Nanobody mutations at the surface of an MPN domain-containing protein

A tryptophan on a strand of the target, an MPN domain-containing protein from Sphingomonadales, marked this binding site, with hydrophobic and charged residues around it. Every structure described here, and every gain, loss or tie, was estimated by computation and not measured.

Target sequence: MLISSKDKMLDRICLSKATDVIEYLIVAMARLPVEEVRVLFLDSRNRLISDEVVSRGTISEAPIYPREILKRALALDATALILAHNHPSGDPNPSEGDIDATRRLLKAGKELGLTVHDHIIVGSEGWISLRDRVAFQ

Starting nanobody: QVQLQESGGGLVQPGGSLRLSCAASGFTFSDYFMYWVRQAPEKGLEWVSTIYPRGDKIYYKDSVKGRFTVSRDNAKNTLYLQMNSLKPEDAAQYYCATYPLNFDEPDYRGQGTQVTVSS

Residues were numbered sequentially along each chain, not by an antibody scheme. Each mutant was made from the parent sequence, meaning the best design at that point, and compared with it.

F33S replaced the binder's Phe33, in CDR1, which rested against the target's Thr19 and Trp127. The mutation was predicted to impair binding severely. No reliable pose emerged, probably because serine was too small and polar to cover the tryptophan.

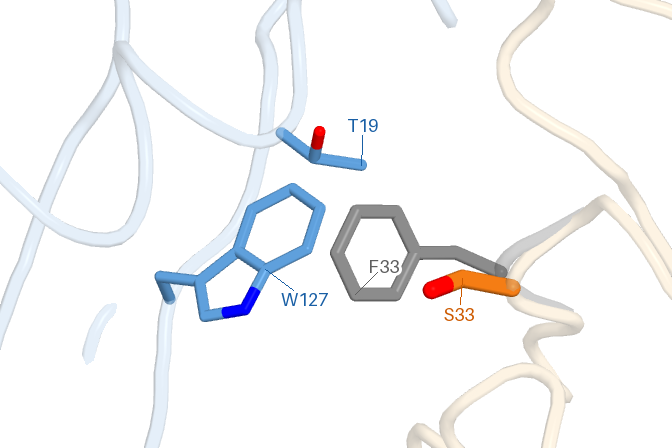
F33S overlaid on the parent pose near target Thr19 and Trp127, with the old side chain gray, the new one orange and target residues blue. Here and below, any dashes link polar atoms that lie close in one sampled model; some don't hold up in repeat predictions, and the text doesn't count them.

F33E+Y35T changed the same phenylalanine along with CDR1's Tyr35, which grazed the target's Asp132. In simulations, this mutant bound far less favorably than the parent sequence. Its placement was uncertain. A charge at position 33 plausibly suited the tryptophan surface poorly, although Y35T may have contributed.

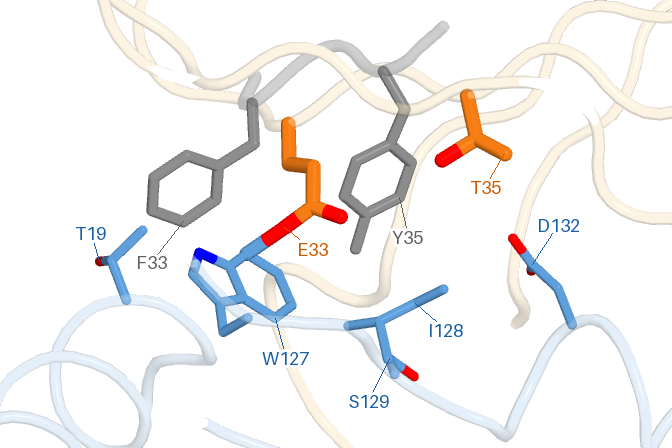
F33E+Y35T with target Thr19, Trp127 and Asp132.

Y52V+Y59N replaced two CDR2 tyrosines. Tyr52 touched and hydrogen-bonded to the target's Glu23, while Tyr59 lay across the target's Glu125, Gly126 and Trp127. With both mutations, the complex was expected to form much less readily. It had no dependable geometry, perhaps because the shorter side chains could not span the gap, but neither mutation was tested alone.

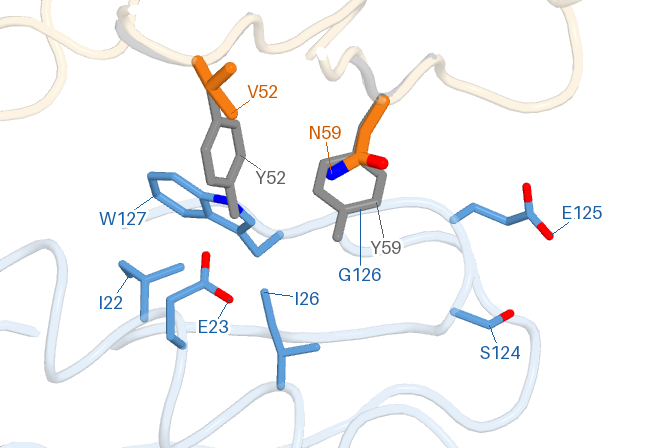
Y52V+Y59N overlaid on the parent pose near target Glu23, Glu125, Gly126 and Trp127.

F103Q altered CDR3's Phe103, which nestled among the target's Ser16, Ala18, Val21, Ile82 and His117 and made a backbone hydrogen bond to its Arg131. Predicted binding fell sharply. The mutant could not be placed with confidence, suggesting that a polar amide was a poor substitute for a ring in this largely nonpolar patch.

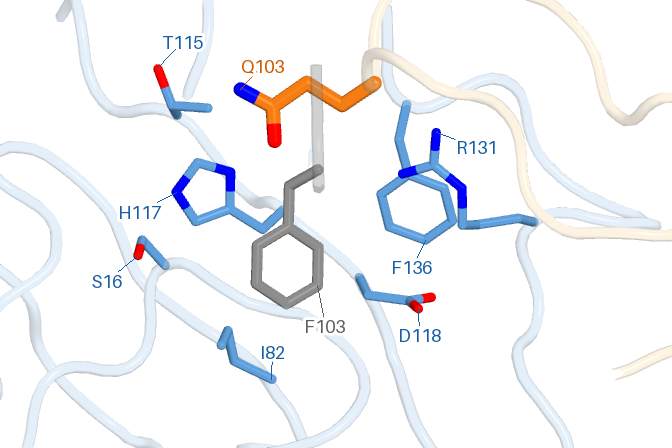
F103Q overlaid on the parent pose near target Ser16, Ile82, His117 and Arg131.

F33H+E105V exchanged the binder's ring beside target Thr19 and Trp127, together with CDR3's Glu105, whose backbone hydrogen-bonded to target Arg131. The modelled mutant bound much less favorably than the parent sequence and lacked a clear pose. Histidine may have been too polar, or valine may have distorted the loop.

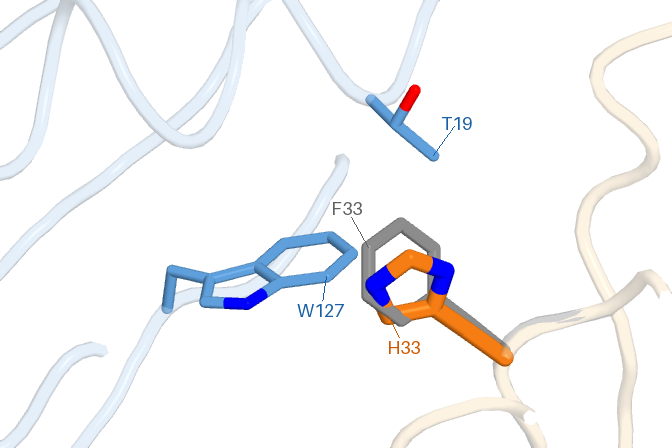
F33H overlaid on the parent pose near target Thr19 and Trp127.

P100Y replaced CDR3's Pro100, which leaned on the target's Arg131. With tyrosine there, the complex was predicted to form far less readily. No trustworthy arrangement was found. Proline may have held the loop in shape, or the larger ring may have lacked room.

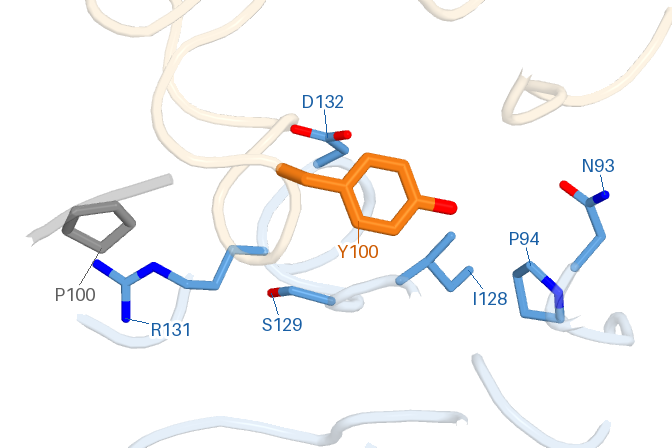
P100Y overlaid on the parent pose near target Ser129, Arg131 and Asp132.

F103S put serine where the binder's Phe103 met the target patch around Val21 and Ile82. The mutation greatly weakened computed binding. The pose was unresolved, and the likely cause, as with glutamine, was lost hydrophobic contact.

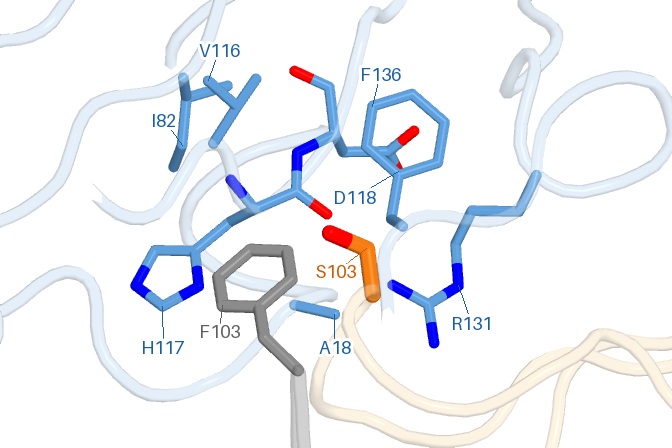
F103S overlaid on the parent pose near target Ala18, Ile82, His117 and Arg131.

F103N offered that same target patch an asparagine in place of the phenylalanine. In simulations, the mutant bound far less favorably than the parent sequence. It too lacked a credible pose, reinforcing the inference that polar side chains could not stand in for this ring.

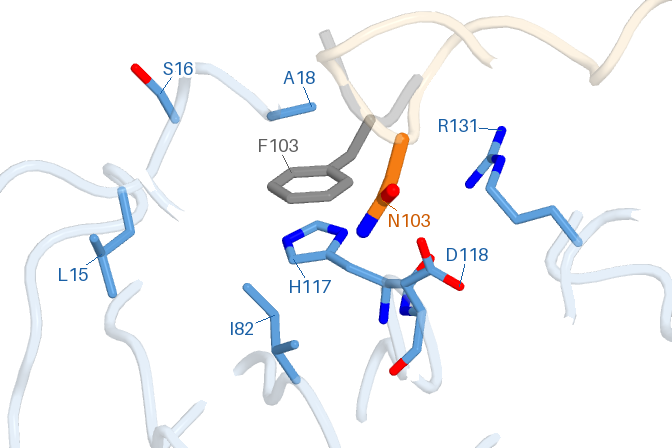
F103N overlaid on the parent pose near target Ser16, Ala18, Ile82 and His117.

Y99S shortened CDR3's Tyr99, which contacted the target's Ala18, Ile22, Trp127, Ser129 and Arg131 and hydrogen-bonded to its Asp118. The resulting complex was expected to form much less readily. New contacts could not be assigned. Serine kept a hydroxyl but presumably had neither the reach nor the surface of tyrosine.

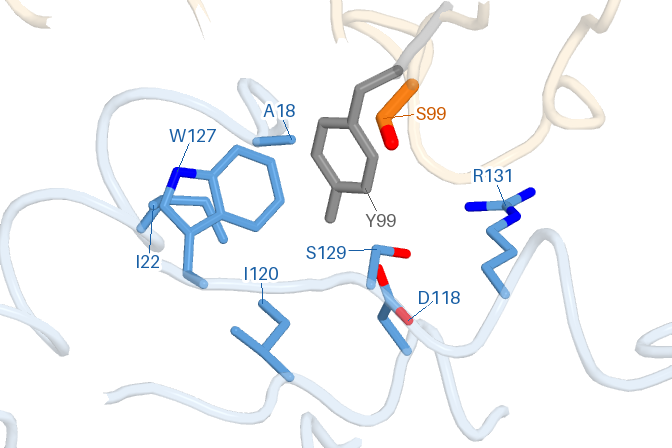
Y99S with target Ala18, Ile22, Asp118, Trp127 and Ser129.

L101A trimmed CDR3's Leu101, whose backbone hydrogen-bonded to that of the target's Ala18. The mutation was predicted to improve binding greatly. Alanine kept that bond, and contacts appeared elsewhere: binder Phe33 reached target Ile22, framework Trp47 met target Glu125, and binder Tyr52 hydrogen-bonded to target Trp127. Removing leucine may have let the nanobody settle more closely. L101A was carried forward into the parent sequence.

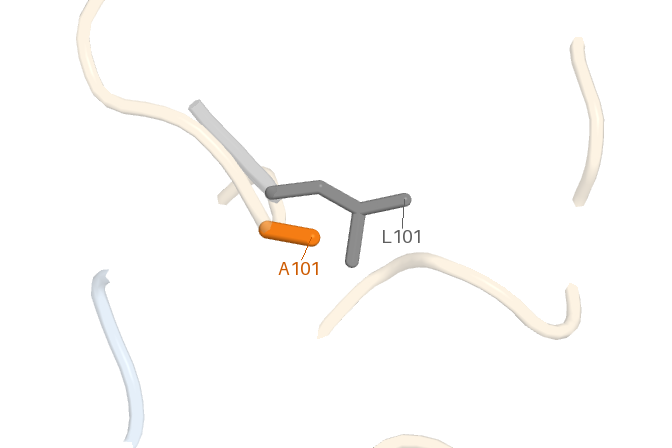
L101A, with no target residue near enough to be drawn.

Y99G+N102Y removed the binder's Tyr99 side chain from target Ile22, Asp118 and Trp127, and enlarged CDR3's Asn102, which brushed target Ser16 and Lys17. The modelled mutant bound far less favorably than the new parent sequence and had no reliable pose. Losing Tyr99 could have sufficed, given Y99S, but the role of N102Y remained unknown.

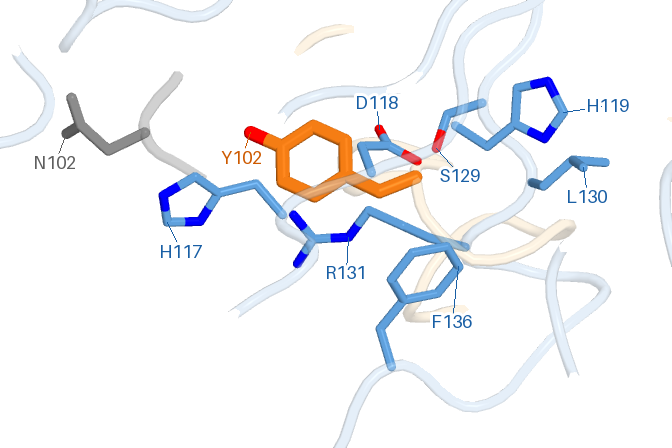
N102Y overlaid on the parent pose near target His117, Asp118, Ser129 and Arg131.

N102T+D107T changed the binder's lightly engaged Asn102 and CDR3's Asp107, which lay against the target's Arg131 in a salt bridge. With both threonines, the complex was predicted to form more readily. Thr102 only skimmed target Ser16, and Thr107 stayed against Arg131 without the charge pairing. These contacts did not explain the gain, and neither mutation could be credited alone. Both joined L101A in the parent sequence.

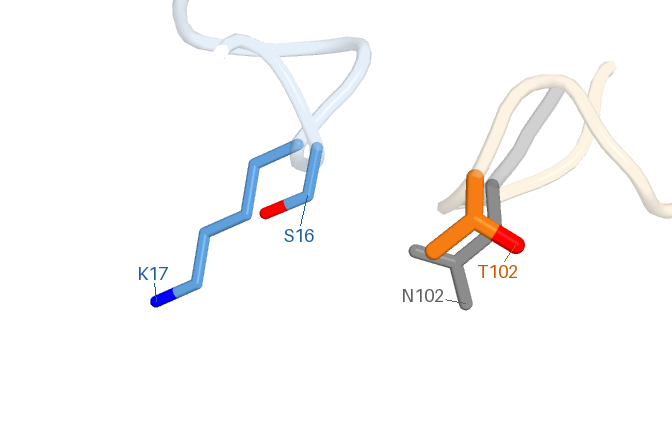
N102T with target Ser16 and Lys17.

A101M lengthened the binder's Ala101, which held the target's Ala18 through its backbone. The mutation left computed binding about the same, so alanine stayed. Methionine preserved the hydrogen bond. Since a long side chain was tolerated, leucine's drawback may have been its branched shape more than its size.

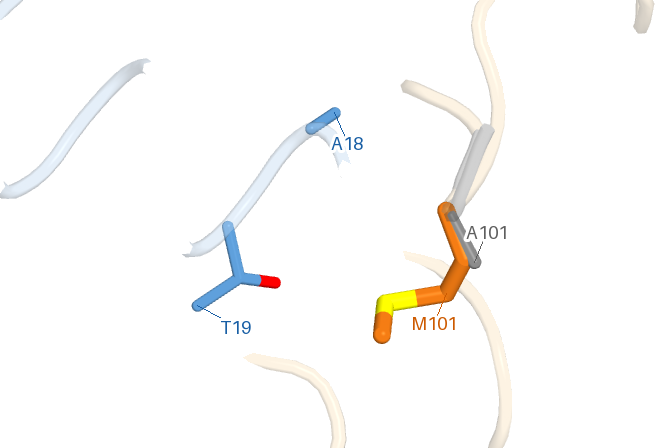
A101M with target Ala18 and Thr19.

P106E replaced CDR3's Pro106, which made only glancing contact with the target's Arg131. In simulations, the mutant bound about as favorably as the parent sequence, which was retained. Glutamate also scarcely reached the arginine, so its opposite charge apparently added little.

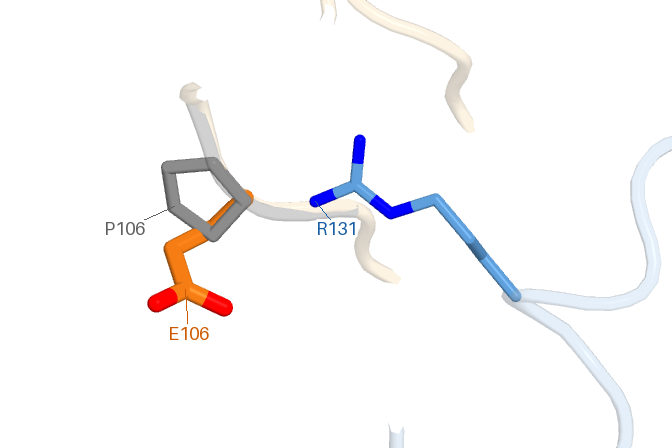
P106E with target Arg131.

F33N+Y59F changed the binder's Phe33, by then against target Ala18, Thr19, Ile22 and Trp127, and its Tyr59, against target Ile26 and Glu125 through Trp127. The complex was expected to form far less readily, and no convincing pose emerged. Given F33S, losing the ring at position 33 seemed the likelier cause, although Y59F was never isolated.

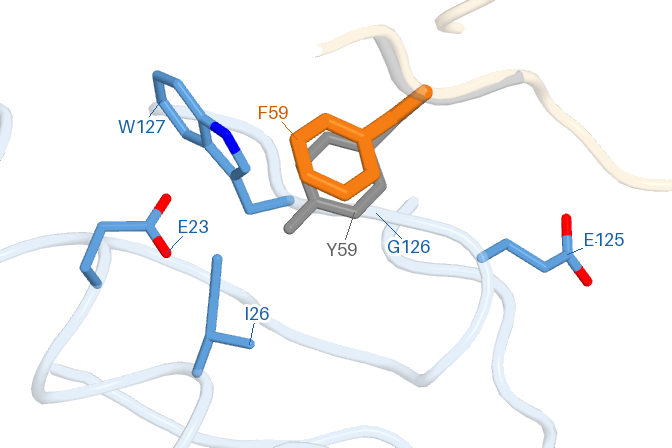
Y59F overlaid on the parent pose near target Ile26, Glu125, Gly126 and Trp127.

The best design overall was L101A+N102T+D107T, with far better predicted binding than the starting nanobody.

Final sequence: QVQLQESGGGLVQPGGSLRLSCAASGFTFSDYFMYWVRQAPEKGLEWVSTIYPRGDKIYYKDSVKGRFTVSRDNAKNTLYLQMNSLKPEDAAQYYCATYPATFDEPTYRGQGTQVTVSS

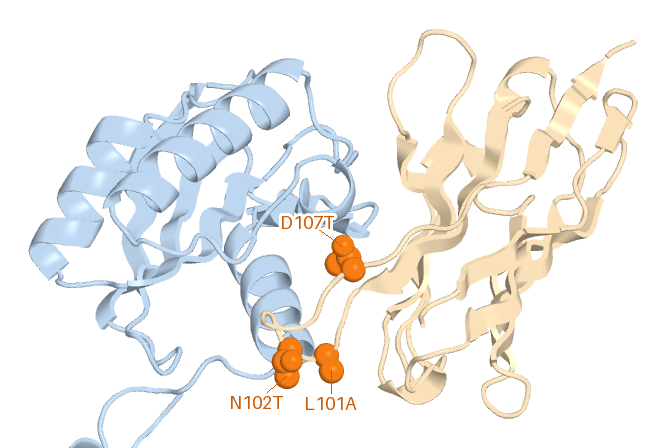
The final complex, with the target pale blue, the binder pale orange and the side chains of L101A+N102T+D107T as orange spheres.

The predictions favored a binder that covered the target's Trp127 and nearby nonpolar surface with aromatic rings. The clearest cases were binder Phe33 on Trp127, binder Tyr99 reaching target Asp118, and binder Phe103 against target Val21 and Ile82, with Pro100 retained in CDR3. The evidence supported the binder's Tyr52 and Tyr59 only as a pair. The final model also had salt bridges from binder Lys57 and Lys61 to target Glu23 and Asp91, respectively, though neither lysine was mutated.

At binder position 101, the predictions favored alanine or methionine over leucine, with the backbone bonded to target Ala18. Threonines at 102 and 107 were favored together, and 106 accepted proline or glutamate. The main changes to avoid were small or polar replacements at 33, 99 and 103, since every mutant carrying one suffered a large loss in predicted binding.